# Substitutions in a minibinder against a DUF695 domain-containing protein

The target was a DUF695 domain-containing protein from Pseudomonadota.

Target sequence: MRKIASLILIAINGNAGETKVMEAFDRKNLEIEDNWIYKEVGYKDSELIACFIKNIGASEISGHPKLNDLIYLTISYDPANEQGFPSDEDYKKLSDFQDIYIPKIELESDSIQVASVLKNGIYDFLFYVSNPDKFVGSTNKNNSKIKSFKVDLELSNDPKWEIYHDFP

Starting minibinder: NDDDLLVFVVDLPRKKKYRVLIDLSLSYEEIVKKIKEEYEKIMKEVKDEKDRKMIEKEFESLLLLMENPDAFLRWIRV

Modelled complex:
Amino acid sequence: MRKIASLILIAINGNAGETKVMEAFDRKNLEIEDNWIYKEVGYKDSELIACFIKNIGASEISGHPKLNDLIYLTISYDPANEQGFPSDEDYKKLSDFQDIYIPKIELESDSIQVASVLKNGIYDFLFYVSNPDKFVGSTNKNNSKIKSFKVDLELSNDPKWEIYHDFP
Amino acid sequence: NDDDLLVFVVDLPRKKKYRVLIDLSLSYEEIVKKIKEEYEKIMKEVKDEKDRKMIEKEFESLLLLMENPDAFLRWIRV
């Protein structure tokens, strides 16, 4: 069974009957396995820890022709310990954003979160998106849990998903 | 050098974390050899089939990272 994106089809039945509706890209038609790998990495003589989370199930749709742009959604927090992790209060806000609002953003903007990294005051979320303006609008609509943080968005063109494949 | 020594954590949730030391100053062949040795050591003590598959997946991913370590190092250097 294929786990691939919806195809854009143009089909015309002529005058004999129905005009087939061209199928537009719709994130809901993607079958993406939730297959998340978690890694912690640090230097031997450092207390700092970087946590990497990657959906390796997304490899099945890598390079999708409608998912050409990569967005980094970067949230800055104040580290609360030597490992560089957020306080319990900040972590609860970030976890609520991740668990409640990122799925809404994905559906509203036809985007896919493929990874995240938590590292010494930075929580990066990586998305491939079909419409960057729509992603920005949806993120602004769904930001109630992260209003207290500095939030940055960076857009780059990555049609081959090179960043995803090189991501730990 | 300290910048060449990384510790990766392979995590069995609610059971155990395994710390894998990687010395990037070594040749690729030596790094792969040491990763495989650590894998075999861990797999001798892990009996649960689901846990074994998880560790296998983590080590396959780790071996892939070693093919191009500079690509991921940009995420952890500051």
């Amino acid at each position: 069974m294929r786990k691939i994106a919806s195809l854009i089809l143009i089909a015309i039945n002529g005058n004999a009957g129905e005009t087939k509706v061209m199928e537009a890209f719709d994130r809901k038609n993607l079958e993406i396995e939730d297959n998340w790998i978690y890694k912690e990495v640090g230097y031997k003589d450092s207390e700092l820890i970087a946590c990497f989370i990657k959906n390796i199930g997304a490899s099945e749709i890598s390079g999708h022709p409608k998912l050409n742009d990569l967005i980094y959604l970067t949230i800055s927090y104040d580290p609360a310990n030597e490992q560089g992790f957020p306080s319990d209060e900040d972590y609860k806000k970030l976890s609520d954003f991740q668990d409640i609002y990122i799925p809404k953003i994905e559906l509203e903007s036809d985007s896919i979160q493929v990874a995240s990294v938590l590292k010494n005051g930075i929580y990066d979320f990586l998305f491939y998106v079909s419409n960057p303006d729509k992603f920005v609008g949806s993120t602004n609509k769904n930001n109630s849990k992260i209003k207290s943080f500095k939030v940055d968005l960076e857009l780059s063109n990555d049609p081959k998903w090179e960043i995803y494949h090189d991501f730990p | 050098n300290d910048d060449d020594l990384l510790v990766f954590v392979v995590d069995l949730p609610r059971k155990k974390k395994y710390r894998v030391l990687i010395d990037l100053s070594l040749s690729y062949e030596e790094i792969v050899k040491k990763i495989k040795e650590e894998y075999e050591k861990i797999m001798k003590e892990v009996k649960d089939e689901k846990d074994r598959k998880m560790i296998e997946k983590e080590f396959e991913s780790l071996l892939l990272l070693m093919e191009n370590p500079d690509a991921f190092l940009r995420w952890i250097r500051v």

All structures and binding effects here were computed, not measured, and may be mistaken.

## Val9Ile and Leu73Thr

With Val9Ile and Leu73Thr, predicted affinity decreased sharply from that of the starting design. Binder Val9, in the first strand, had packed against target Glu40 and shared a backbone hydrogen bond with it, while Leu73, in the third helix, had only grazed target Tyr43. The mutant could not be placed reliably on the target. Extra bulk in the strand or a poorer helix former at 73 might have been responsible.

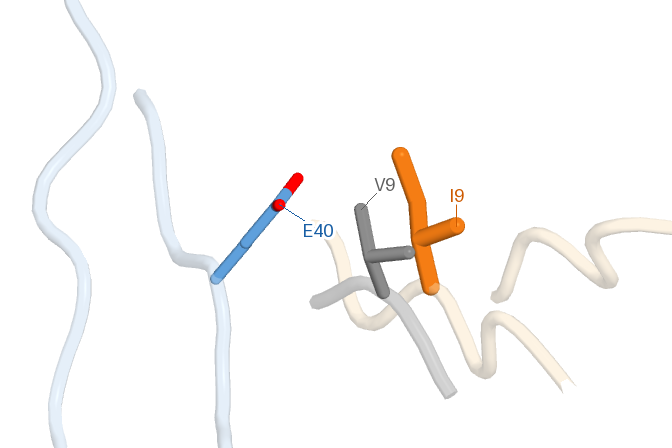
Val9Ile near target Glu40, with the mutant laid onto the earlier pose; in close-ups the old side chain is gray, the new one orange and target residues blue. Only one of the repeated predictions is pictured each time, with dashes for its possible hydrogen bonds; some don't hold up in repeat predictions, and the text doesn't count them.

## Val7Ile, Leu65Glu and Phe72Tyr

The mutant combining Val7Ile, Leu65Glu and Phe72Tyr was predicted to bind more weakly. Binder Val7 had paired with the backbone of target Gly42 and leaned on Lys44, while binder Leu65 and Phe72 had both rested against target Pro168. No dependable pose emerged. A charge and a hydroxyl may have suited the nonpolar proline ring poorly, but the substitutions were not separated.

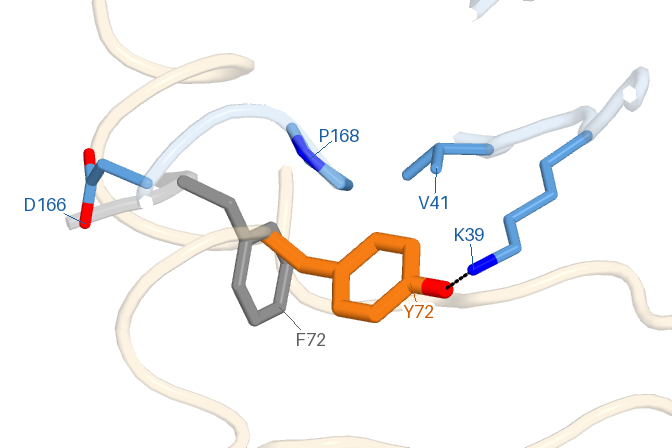
Phe72Tyr with target Lys39, Val41, Asp166 and Pro168.

## Leu5Phe

Leu5Phe gave weaker predicted binding. Binder Leu5, early in the first strand, had hydrogen-bonded backbone to backbone with target Lys44 and packed against it. The mutant's placement was uncertain, so I could only infer that a rigid ring fitted there less easily than leucine.

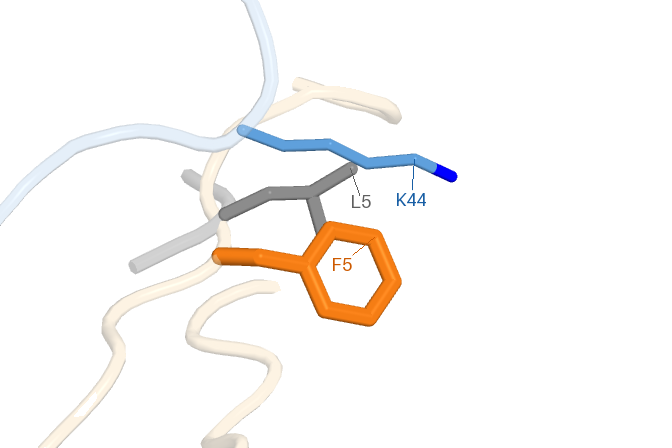
Leu5Phe beside target Lys44.

## Lys57Gly

Predicted affinity decreased greatly with Lys57Gly. Binder Lys57, in the second helix, had lain against target Ile56, presumably through its long aliphatic stem. Glycine removed that surface and tends to loosen helices, either of which could explain why the complex no longer had a well-defined pose.

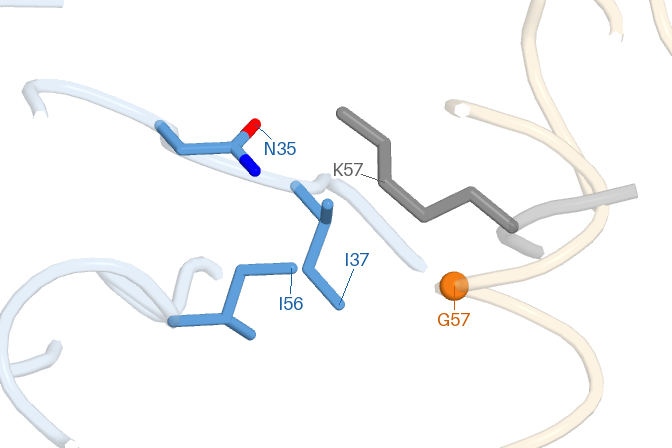
Lys57Gly with target Asn35, Ile37 and Ile56.

## Asp2Arg, Lys57Asp and Trp75Val

Together, Asp2Arg, Lys57Asp and Trp75Val made predicted binding much weaker. Binder Asp2 had been close to the like-charged target Asp45, so arginine might have relieved a repulsion. However, aspartate at 57 offered little to target Ile56, and valine could hardly replace binder Trp75, which had nestled among target Phe52, Tyr72, Val117, Leu126, Phe167 and Pro168. With no trustworthy pose, I could not apportion the loss.

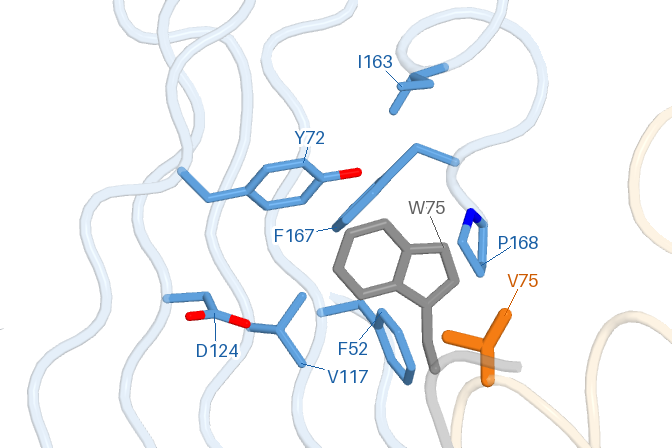
Trp75Val with target Phe52, Tyr72, Val117, Asp124, Ile163, Phe167 and Pro168.

## Leu6Tyr, Ala71Arg and Arg74Leu

Leu6Tyr, Ala71Arg and Arg74Leu left predicted affinity essentially unchanged. The binder shifted, and its residue 6 moved from target Tyr43 to Val41. Binder Arg71 kept alanine's contact with target Asp166 and added a salt bridge, while Leu74 lost arginine's faint touch on target Tyr72 and Ile163. Elsewhere, binder Asp11 reached target Tyr38, and Trp75 gained packing on target Ile163 and a hydrogen bond to Asp166. These additions brought no net benefit, and the starting design remained the current lead.

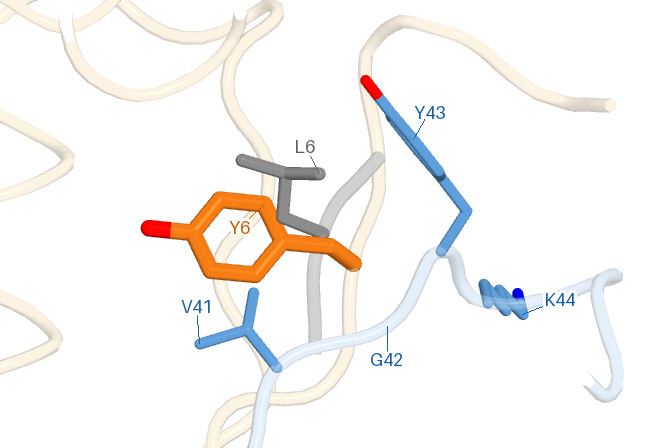
Leu6Tyr alongside target Val41, Gly42, Tyr43 and Lys44.

## Phe72Lys

The Phe72Lys mutant was predicted to bind far more weakly. Binder Phe72, in the third helix, had packed against target Pro168, a common pairing of aromatic and proline rings. With lysine there, no convincing pose was found, suggesting that a flexible, charged chain could not supply the nonpolar face this site needed.

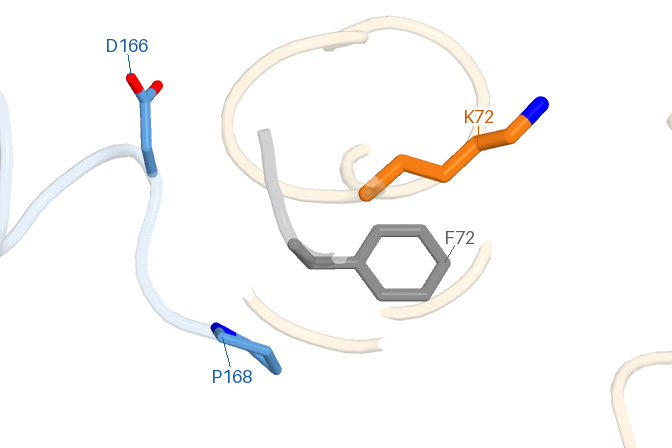
Phe72Lys near target Asp166 and Pro168, with the mutant laid onto the earlier pose.

## Trp75Leu

Trp75Leu produced a large decrease in predicted affinity. Leucine kept binder position 75 hydrophobic, yet the mutant had no reliable position on the target. Tryptophan had spanned the target pocket from Phe52 and Tyr72 to Phe167 and Pro168, so greasiness alone was apparently insufficient. Its size and flat shape probably mattered, consistent with the earlier valine mutant.

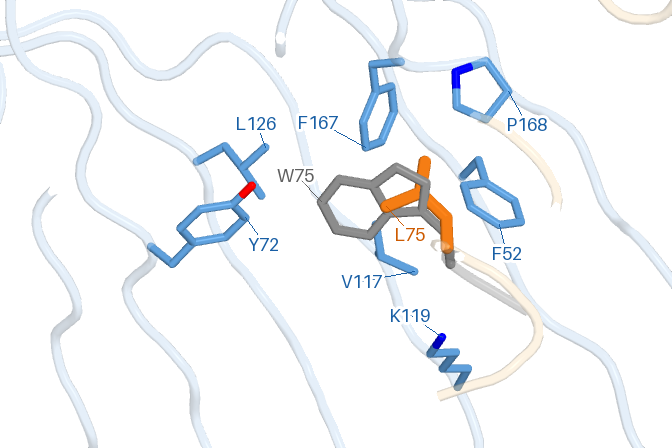
Trp75Leu among target Phe52, Tyr72, Val117, Lys119, Leu126, Phe167 and Pro168.

## Leu6Glu

With Leu6Glu, predicted binding was stronger, and this mutant became the current lead. Binder Leu6 had packed on target Tyr43, whereas Glu6 made a backbone hydrogen bond with target Gly42 in a shifted pose. The strand had slipped by one residue: target Lys44, Gly42 and Glu40, formerly paired with binder residues 5, 7 and 9, now paired with 4, 6 and 8. Binder Val7 came to pack on target Val41.

Side chains alternate between the faces of a strand, so such a slip changes which ones meet the target's nonpolar surface. Glutamate may have favored the new register by preferring solvent to Tyr43, since its side chain had no evident partner.

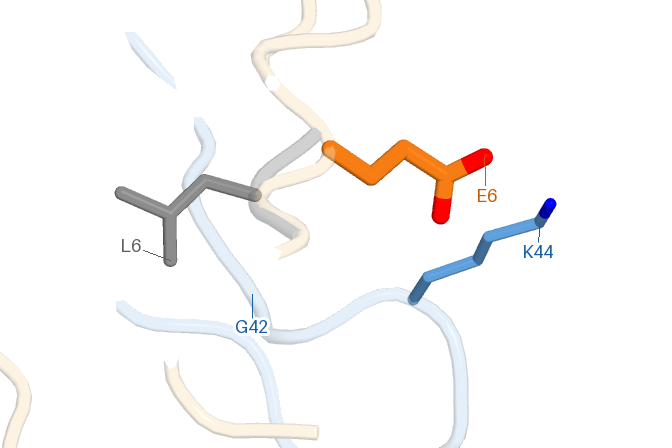
Leu6Glu near target Gly42 and Lys44, with the old binder laid onto the new pose.

## Arg77Glu

Against the new lead, Arg77Glu decreased predicted affinity. Binder Arg77, in the C-terminal loop, had only brushed target Tyr43 and Lys119. Glu77 formed a hydrogen bond to Lys119 through its backbone, but no salt bridge. The contacts did not explain the loss.

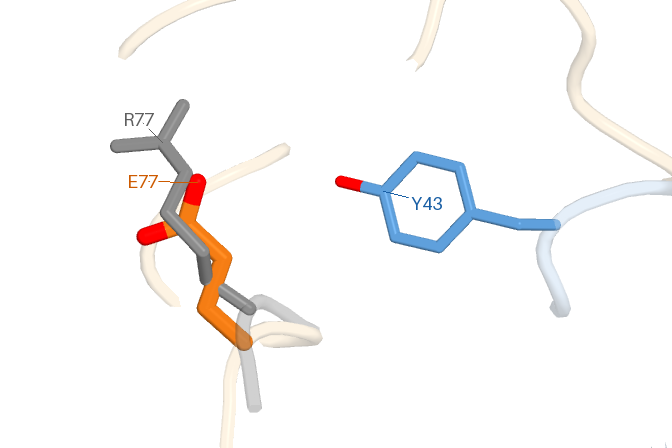
Arg77Glu near target Tyr43.

## Ala71Arg

Made alone in the current lead, Ala71Arg was predicted to bind more weakly. As before, binder Arg71 retained the packing on target Asp166 and added a salt bridge. The cost of ordering and partly desolvating a long side chain may have outweighed that pairing, which had now appeared twice without a predicted gain.

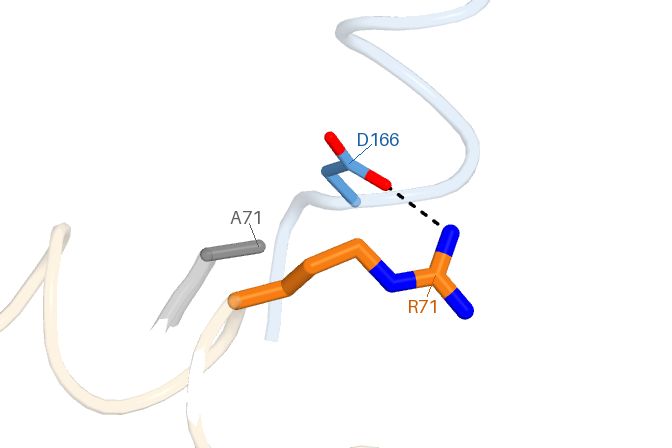
Ala71Arg beside target Asp166.

## Leu12Pro and Glu58Gln

Predicted binding stayed about the same with Leu12Pro and Glu58Gln, and the current lead was kept. In the loop after the binder's first strand, Pro12 lost leucine's contact with target Tyr38. In the second helix, Gln58 preserved glutamate's packing on target Ile37 and hydrogen bond to the Tyr38 backbone, but gave up packing on Tyr38 and a salt bridge to Lys39. Binder Asp2 picked up target Tyr43, while Trp75 lost a backbone hydrogen bond to target Lys119. The salt bridge thus seemed dispensable.

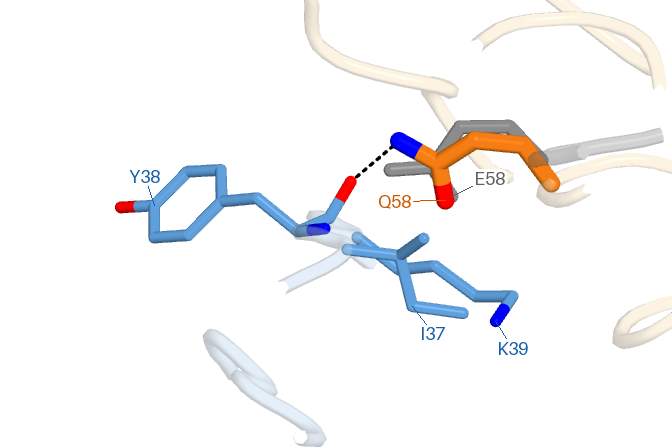
Glu58Gln with target Ile37, Tyr38 and Lys39.

## Asp4Glu, Asp11Asn and Leu12Pro

Asp4Glu, Asp11Asn and Leu12Pro increased predicted affinity, and all three entered the current lead. Binder Glu4 paired and packed with target Lys44 as aspartate had, residue 11 still had no steady partner, and Pro12 this time retained the contact with target Tyr38. Binder Arg77 gained a backbone hydrogen bond to target Lys119, though that bond had also accompanied the weaker predicted binding of Arg77Glu. The contacts offered little explanation, and no single substitution could be credited.

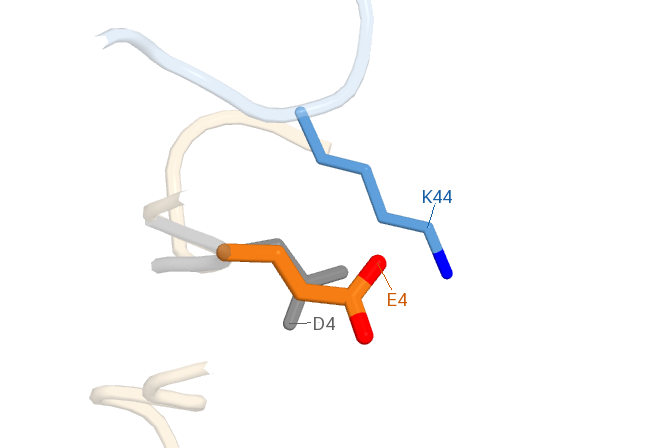
Asp4Glu beside target Lys44.

## Glu58Gln and Leu64Lys

The mutant carrying Glu58Gln and Leu64Lys was predicted to bind more tightly and took over as the current lead. Binder Gln58 again held target Ile37 and the Tyr38 backbone, and now packed on and hydrogen-bonded to Lys39 in place of the salt bridge. Binder Leu64 had lacked a steady partner, whereas Lys64 just reached target His165 and Asp166. Binder Leu73 gained packing on target Tyr43, and Ala71 lost its contact with Asp166. A positive charge near that acidic residue might have helped, but so might the glutamine's new fit.

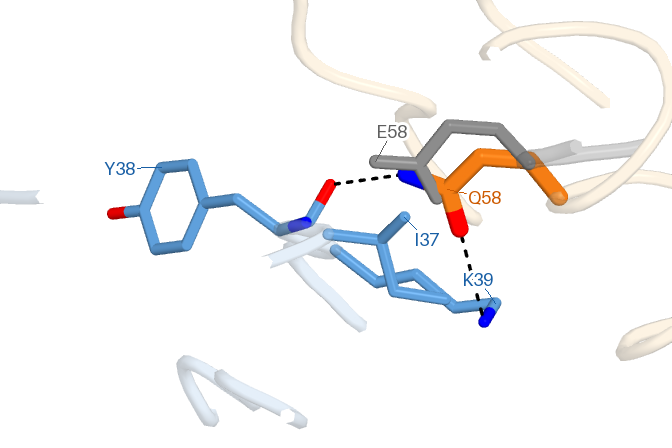
Glu58Gln against target Ile37, Tyr38 and Lys39.

## Glu4Arg, Leu65Ile and Phe72Tyr

Glu4Arg, Leu65Ile and Phe72Tyr made predicted binding far weaker. Locally, little was lost: binder Arg4 still paired with target Lys44, Ile65 still touched target Pro168, and binder Tyr72 added target Lys39 and Phe52 to phenylalanine's contacts with Val41 and Pro168.

The pose moved, however. Binder Glu6 lost its backbone bond to target Gly42, while Leu5 slid from target Tyr43 to Val41, Val7 slid from Val41 to Lys39, and Asp3 took over Tyr43. The disturbed strand pairing probably mattered most, whether it arose from a positive charge beside target Lys44 or from altered packing around Pro168.

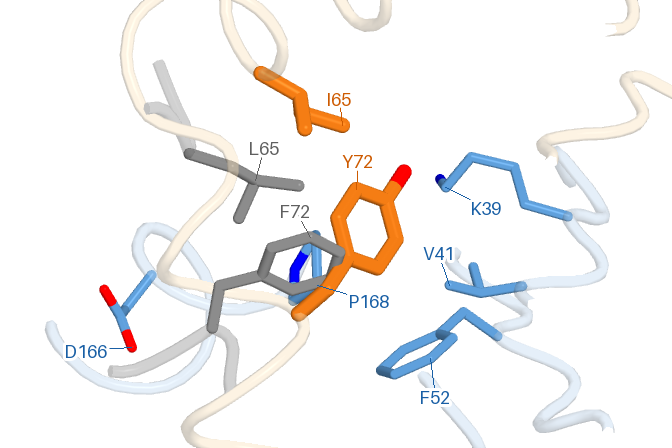
Phe72Tyr and Leu65Ile with target Lys39, Val41, Phe52, Asp166 and Pro168.

## Leu65Ala

Predicted affinity increased with Leu65Ala, which was carried forward. Binder Ala65 still packed on target Pro168, and its smaller size may have let the second helix settle closer. Binder Ser61 exchanged its hydrogen bond to target Lys39 for bonds to Lys54 and the Phe167 backbone, and Gln58 added a backbone hydrogen bond to Lys39. These gains apparently outweighed the packing lost between binder Phe8 and target Glu40, and between binder Phe72 and target Val41.

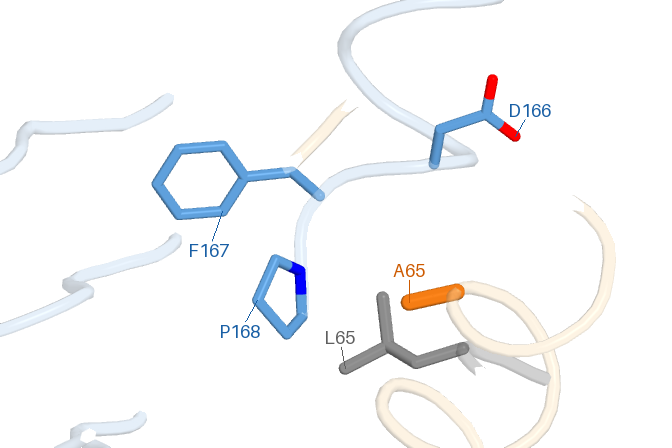
Leu65Ala with target Asp166, Phe167 and Pro168.

## The final design and what the predictions favored

The Leu65Ala mutant was the best design overall. It had a confidently modelled interface and was predicted to bind far more tightly than the starting binder, from which it differed by Asp4Glu, Leu6Glu, Asp11Asn, Leu12Pro, Glu58Gln, Leu64Lys and Leu65Ala.

Final minibinder: NDDELEVFVVNPPRKKKYRVLIDLSLSYEEIVKKIKEEYEKIMKEVKDEKDRKMIEKQFESLLKAMENPDAFLRWIRV

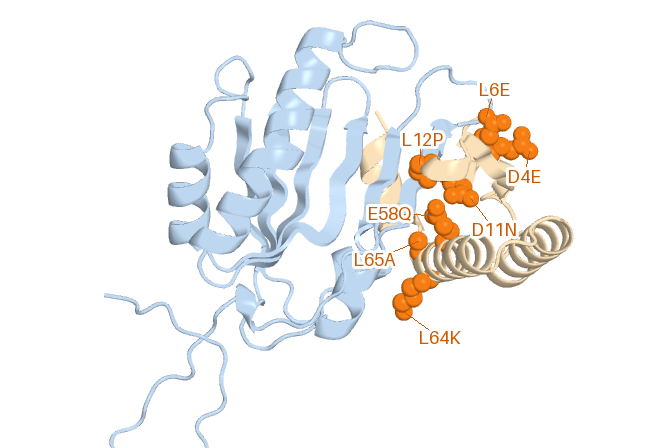
The final complex, with the target pale blue, the binder pale orange and side chains that differ from the start as orange spheres.

The predictions favored a binder strand whose residues 4, 6, 8 and 10 paired with the backbones of target Lys44, Gly42, Glu40 and Tyr38. Glutamate suited binder position 6, leaving the aliphatic Leu5 and Val7 to cover target Tyr43 and Val41, while binder Lys17 formed a salt bridge with target Glu40.

On the helices, they favored tryptophan at binder position 75 for the target pocket of Phe52, Tyr72, Val117, Leu126 and Phe167. Around it, binder Phe72 and a small residue at 65 met target Pro168, and binder Ile76 covered target Tyr43 and Phe52. A long side chain at binder 57 reached target Ile56, and the neutral, polar Gln58 and Ser61 supplied hydrogen bonds around target Tyr38, Lys39, Lys54 and the C-terminus.

In the binder, the predictions argued against shrinking Trp75, putting a charge at 72, glycine at 57, phenylalanine at 5 or glutamate at 77, and adding arginine at 71 merely to gain a salt bridge. Both mutants with tyrosine at 72 also had weaker predicted binding, though each carried other substitutions. Overall, they favored a well-registered strand and snug nonpolar packing over additional charge pairs.